# Fitting a minibinder to a Cerasicoccus DUF5655 protein

On the DUF5655 domain-containing protein from Cerasicoccus, this binder covers a patch of strands and loops rich in aromatic side chains, bordered by a helix carrying acidic residues. The binder is a 92-residue helical miniprotein.

Target sequence: MEKLAMLLQAKKANPELAHDVVSAASDWLKTQLQTAQVEFHFADCEKDYCGFATFQINSIYRGSALTLYLKIAEVRATPYVFADIRVRNGVQHVMFPFFGELGSDEGKEILLNYIADFLLSVE

Starting binder: SREELLRRLRERLEEVRRLFRESGEDSEEVELAIKAYEKYAEHRLRRNPNTRRKVEMFLRIPPEDLKELFKEFARFFSPEDLRRYIEYFERR

Computed backbone of the complex, before any changes:
Amino acid sequence: MEKLAMLLQAKKANPELAHDVVSAASDWLKTQLQTAQVEFHFADCEKDYCGFATFQINSIYRGSALTLYLKIAEVRATPYVFADIRVRNGVQHVMFPFFGELGSDEGKEILLNYIADFLLSVE
Amino acid sequence: SREELLRRLRERLEEVRRLFRESGEDSEEVELAIKAYEKYAEHRLRRNPNTRRKVEMFLRIPPEDLKELFKEFARFFSPEDLRRYIEYFERR
């Protein structure tokens, strides 16, 4: 009973904050991609329950179509990103994920370098 | 050093596993996700200096937050896909 009350209060206190945190990080990334003229697809998170927002960026590497998925999520007021690369035309190999935090300039820089490596197909 | 970074990574991943067990949220899907990350990082650290920065960033994330992130990561992949990724990196 005491635990349920604490959980209800935590959920009531966090949904708008989680949405704001994810939206701010997403807006930053949208600006970066738009300024660099990088095409992307974006799916926003729900306001009352925020799992994550999703970016999709396509590239071609050695004849294979690749899609970089970036998921932005909030955990304890911190924006995080995790990334996955999928072969668009193949079904066998998905490149392993990247995990980063977007609450700092260093974390943002590392993400931008990761995206650039993907777009230039540098391993 | 590369070996020290791998040691720290393995310690952090064991800490994350412990958090999953303590909360009763451990599962095959979560374990496969953790193992896939471990095998990928092991493989890429031998080949790509940019991987060091990525693992160092990973290690700055609190274990409690990593636990929540691995829950979300595990939801994106089927266990079959994760097993194939692990086998791929183990052979390489």

All structures here are computed, and every shift in binding is a prediction rather than a measurement. Each trial makes two changes to the binder and is compared with the reference, the best design so far. Changes carry forward only when the modelled interface improves.

## The aromatic patch and its borders

Q: Binder Leu69 rests against target Val75, Tyr80, Phe82 and Phe99, and binder Phe73 against target Pro97 and Phe99. What do Leu69→Ile and Phe73→Tyr do?

A: The modelled interface deteriorates sharply, and the binder cannot be placed reliably. Earlier branching or an added hydroxyl may fit this greasy patch poorly, but either change could be responsible.

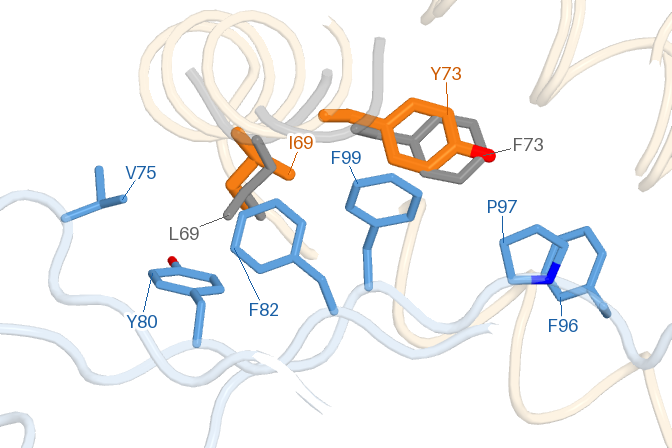
Leu69→Ile and Phe73→Tyr near target Tyr80, Phe82 and Phe99, with old side chains gray, new ones orange and target residues blue. Only one of the repeated predictions is pictured each time, with dashes for its possible hydrogen bonds; only those that persist from model to model count as bonds in the text.

Q: Binder Tyr40 touches target Phe96, while binder Asn50 has no steady partner. What follows from Tyr40→Phe and Asn50→Gln?

A: The modelled interface is essentially unchanged, so the reference stays. Phe40 meets target Met95, Phe96 and Pro97, and Gln50 grazes target Asp117. The tyrosine hydroxyl appears dispensable.

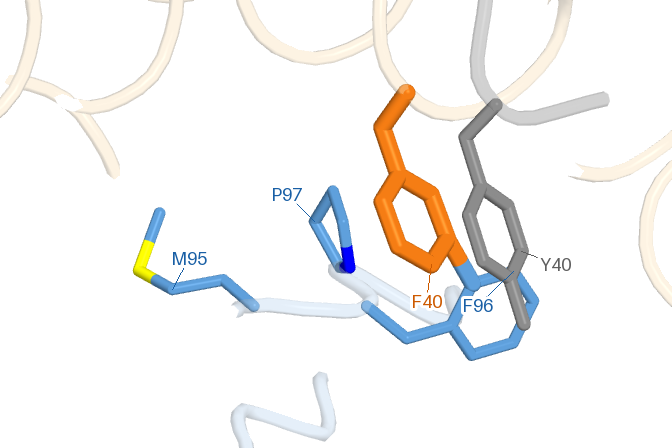
Tyr40→Phe beside target Met95, Phe96 and Pro97.

Q: Binder Ile61, in a loop, lies against target Tyr80, Phe99 and Gly100, and binder Phe89 makes no lasting contact. How do Ile61→Ser and Phe89→Tyr fare?

A: The modelled interface deteriorates, and the binder shifts. Tyr89 reaches target Phe96, but Ser61 holds nothing steadily, and binder Asp65 loses target Val75 and Tyr80. Serine is probably too small and polar to replace isoleucine.

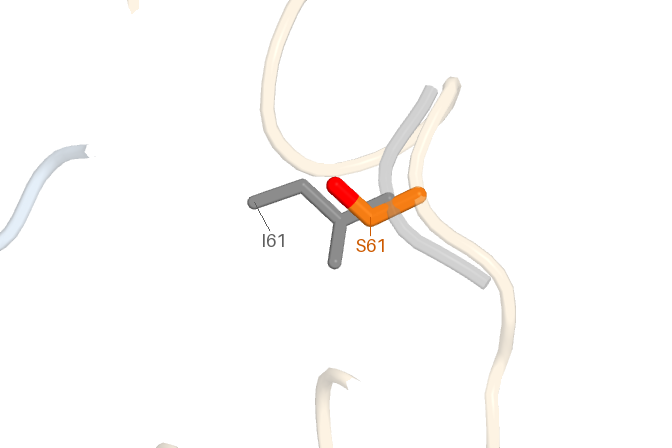
Ile61→Ser, with the old binder laid onto the new pose and no target residue near enough to draw.

Q: Binder Met57, on helix 3, covers target Gly100, Glu101, Glu106 and Ile110, whereas binder Glu38 has no regular partner. What about Glu38→Ile with Met57→Arg?

A: A large deterioration leaves the modelled interface without a dependable arrangement. Despite the nearby glutamates, arginine's charged tip may be hard to accommodate against the target's backbone and Ile110.

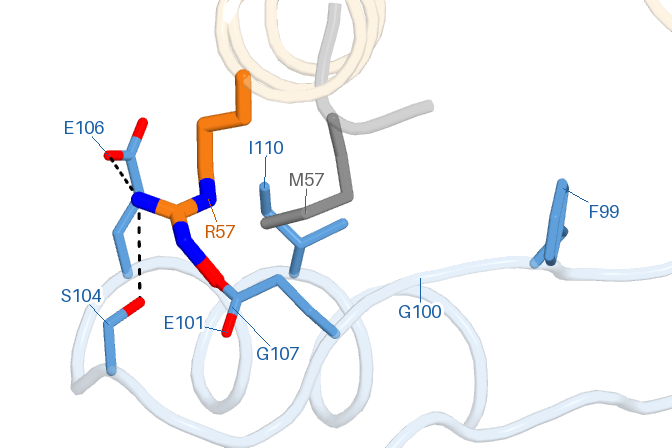
Met57→Arg among target Gly100, Glu101, Glu106 and Ile110.

Q: Binder Ile61 sits on target Tyr80, Phe99 and Gly100, and binder Glu64 forms a salt bridge with target Arg76. What happens with Ile61→Tyr and Glu64→Lys?

A: The modelled interface deteriorates severely, and the binder's position becomes uncertain. Tyrosine could crowd its site, while lysine would put a positive charge beside arginine. The trial cannot separate these effects.

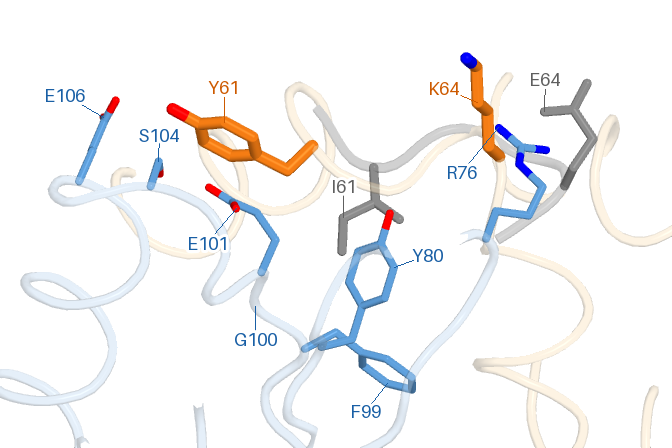
Ile61→Tyr and Glu64→Lys laid onto the earlier design's pose, near target Arg76, Tyr80 and Phe99.

## The acidic edges

Q: Binder Arg60 pairs with target Glu106, and binder Phe77 leans on target Asp84. Where do Arg60→Thr and Phe77→Thr lead?

A: The modelled interface improves, and both changes enter the reference. Thr77 hydrogen-bonds to target Asp84, Thr60 has no steady contact, and binder Met57 gains target Phe98. A hydroxyl plausibly suits aspartate better than a nonpolar ring does, and the lost salt bridge seems expendable.

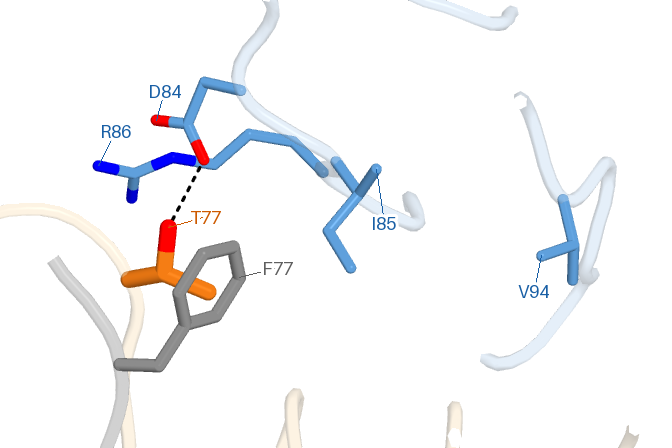
Phe77→Thr beside target Asp84, Ile85 and Arg86.

Q: Binder Met57 now touches target Phe98, Gly100 and Ile110, while binder Lys35 lacks a stable contact. What comes of Lys35→Arg and Met57→Phe?

A: The modelled interface deteriorates greatly, with no trustworthy placement. Being hydrophobic may not suffice at position 57, since a rigid ring cannot bend along the surface as methionine can.

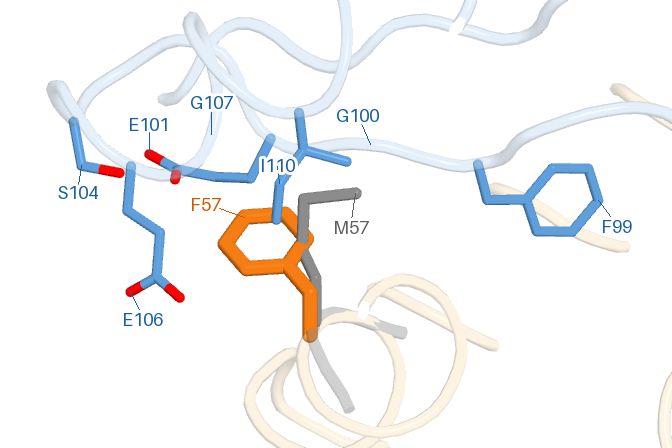
Met57→Phe near target Phe99, Gly100 and Ile110.

## The hydrophobic loop and the neighboring helix

Q: Binder Tyr40 contacts target Phe96 and Pro97, and binder Glu72 contacts target Phe82. What is the effect of Tyr40→Leu and Glu72→Lys?

A: This pair improves the modelled interface and is carried forward. Both positions keep their partners, with Leu40 adding target Val94 and Lys72 adding target Phe52 and Ala73. Binder Arg44 also gains a hydrogen bond to the backbone of target Val94. Leucine may nestle closer to the loop, and lysine's long carbon chain may cover more nonpolar surface, though neither is tested alone.

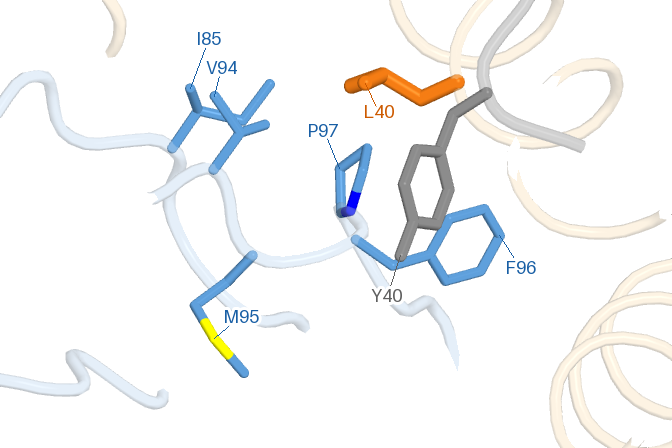
Tyr40→Leu beside target Val94, Phe96 and Pro97.

Q: Binder Arg53 bridges to target Glu109 and rests on target Ile110, while binder Pro62 skims target Arg76 and Tyr80. How do Arg53→Lys and Pro62→Ala turn out?

A: The modelled interface deteriorates steeply, and no convincing complex emerges. Lysine keeps the charge but may lack arginine's reach, and losing proline could loosen the binder loop that carries Ile61.

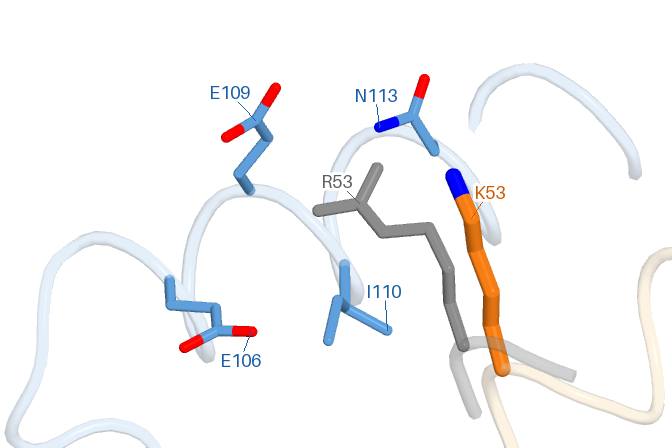
Arg53→Lys near target Glu106, Glu109 and Ile110.

Q: Binder Asn50 brushes target Asp117, and binder Met57 lies over target Gly100, Gly107 and Ile110. What do Asn50→Leu and Met57→Gln bring?

A: They bring a deterioration of the modelled interface. Leu50 still only brushes Asp117, while Gln57 keeps Ile110 and hydrogen-bonds to the backbone of target Glu101. That bond may not repay the cost of taking a polar amide out of water.

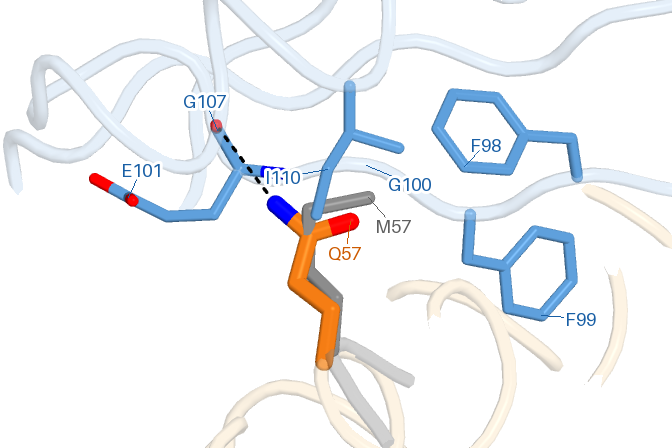
Met57→Gln among target Gly100, Glu101 and Ile110.

Q: Binder Tyr37 spans target Phe96, Pro97 and Phe99, and binder Arg84 just reaches target Val87. What about Tyr37→Met and Arg84→Val?

A: The modelled interface deteriorates, although both positions keep their partners. Elsewhere, binder Lys54 loses target Phe98, and binder Phe76 trades target Cys50 and Phe52 for Asp84. The local contacts do not explain the result, but a flat ring may brace this patch better than a flexible chain.

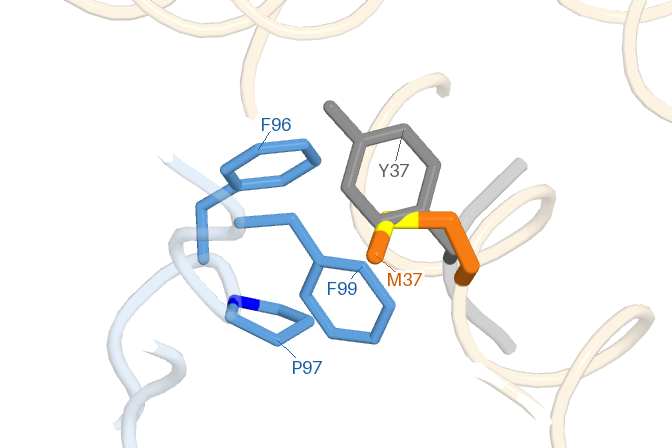
Tyr37→Met beside target Phe96, Pro97 and Phe99.

Q: Binder Leu40 meets target Val94, Phe96 and Pro97, and binder Ile61 meets target Tyr80, Phe99 and Gly100. What happens with Leu40→Glu and Ile61→Asp?

A: The modelled interface deteriorates drastically, leaving no reliable contacts to inspect. Both changes aim negative charges at largely nonpolar surfaces, where shedding water is probably costly.

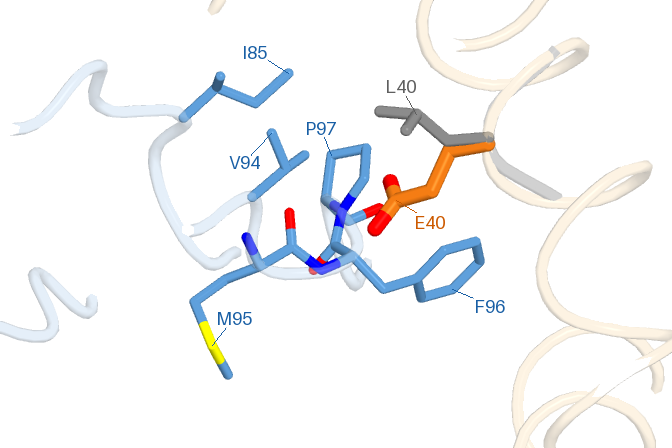
Leu40→Glu laid onto the earlier design's pose, near target Val94, Phe96 and Pro97.

## The central packing and its polar rim

Q: Binder Phe73 touches target Phe82, Ile85, Pro97 and Phe99. Binder Tyr85 lies along target Ile85, Arg86, Val87 and Val94, hydrogen-bonding to the backbone there. How do Phe73→Ala and Tyr85→Ile fare?

A: The modelled interface improves, making this the reference. Binder Ala73 keeps only target Phe82 and Phe99, and binder Ile85 only target Val87. Binder Asn50 gains a hydrogen bond to target Asp117, while binder Thr77 loses its bond to target Asp84. These contacts offer no clear explanation, though smaller side chains might let the binder settle more comfortably.

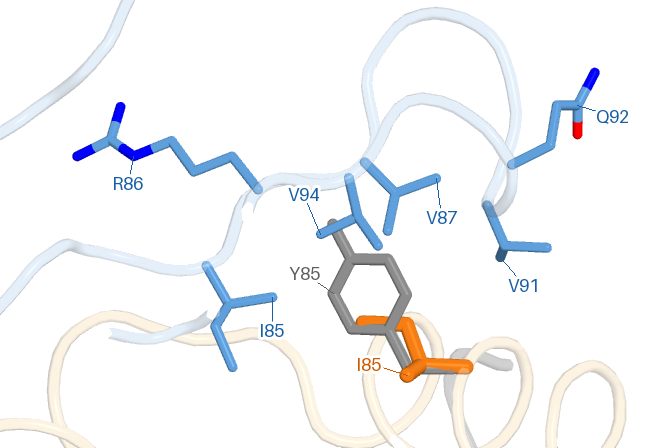
Binder Tyr85→Ile near target Arg86, Val87 and Val94.

Q: Binder Arg44 touches target Phe96, bonds to the target's Val94 backbone and pairs with its Glu123, close to the like-charged target Arg62. Binder Lys54 lies on target Phe96, Phe98 and Tyr114 and pairs with its Asp117. What do Arg44→Gln and Lys54→Ile do?

A: The modelled interface deteriorates heavily. The aromatic contacts at both positions and the backbone bond survive, but both salt bridges vanish. This suggests that the charged tips matter, individually or together.

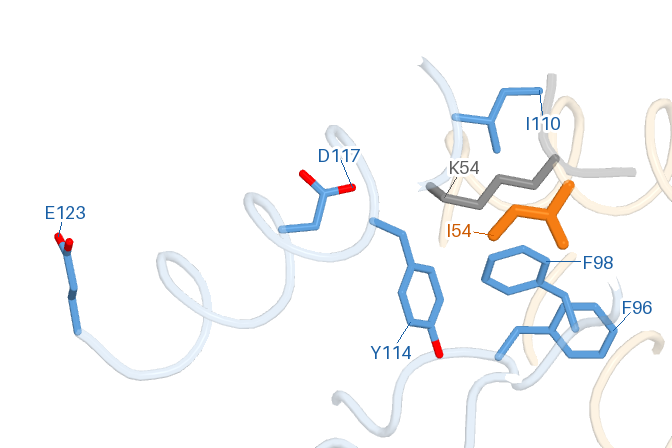
Lys54→Ile among target Phe96, Phe98, Tyr114 and Asp117.

Q: Binder Asn50 hydrogen-bonds to target Asp117, and binder Asp81 rests on target Val87. What follows from Asn50→Leu and Asp81→Arg?

A: A large deterioration of the modelled interface follows. Arg81 forms a salt bridge with target Asp84 but presses against the positive target Arg86. Leu50 hardly reaches target Asp117, and binder Lys54 loses its salt bridge there too. Repulsion and the disrupted polar network may both contribute.

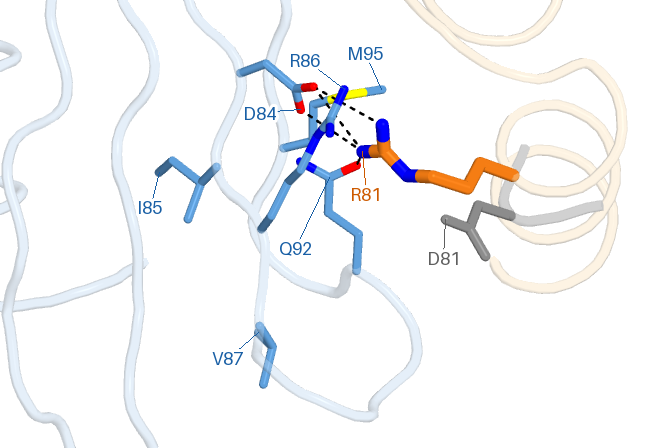
Asp81→Arg beside target Asp84, Arg86 and Val87.

Q: Binder Met57 covers target Gly100, Glu101 and Ile110, and binder Ala73 touches target Phe82 and Phe99. Where do Met57→Gln and Ala73→Gln lead?

A: The modelled interface deteriorates sharply. Gln57 retains only Ile110, while Gln73 adds target Ile85 and a hydrogen bond to the backbone of target Ala83. Binder Tyr37 loses target Phe99, and binder Asn50 its bond to target Asp117. Polar amides probably fit these sites poorly and may disturb neighboring contacts.

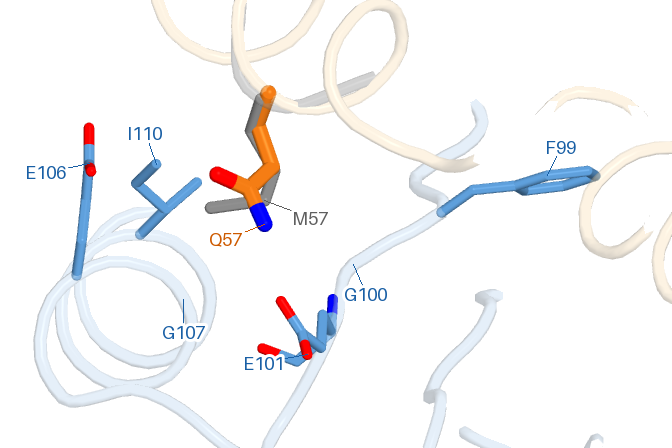
Met57→Gln near target Gly100, Glu101 and Ile110.

## What this surface wants from a binder

The best design carries Tyr40→Leu, Arg60→Thr, Glu72→Lys, Phe73→Ala, Phe77→Thr and Tyr85→Ile. Its modelled interface is greatly improved over the start and is predicted with confidence.

Final binder: SREELLRRLRERLEEVRRLFRESGEDSEEVELAIKAYEKLAEHRLRRNPNTRRKVEMFLTIPPEDLKELFKKAARFTSPEDLRRIIEYFERR

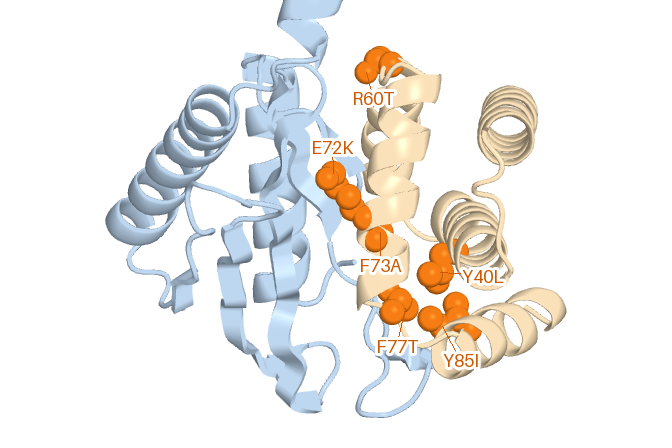
The whole final complex, with the target pale blue, the binder pale orange and side chains that differ from the start as orange spheres.

The predictions favor a hydrophobic center of well-matched shapes. Binder Tyr37 and Leu40 cover the target loop around Pro97, binder Phe58, Ile61, Leu69 and Phe70 gather on target Phe99, and the binder's flexible Met57 lies over target Gly100 and Ile110. They also favor smaller residues at binder positions 73, 77 and 85, and lysine's long chain at 72.

At the rim, the predictions favor complementary polar groups: binder Arg44 with target Glu123, binder Arg53 with target Glu109, binder Asn50 and Lys54 with target Asp117, and binder Glu64 and Asp65 with target Arg76.

They disfavor polar, charged or aromatic replacements at binder positions 57 and 61, an acid at 40, large polar groups at 73, and removing the charges at 44 and 54 together. Because every change comes paired with another, the recurring patterns at 57 and 61 are the firmest of these lessons.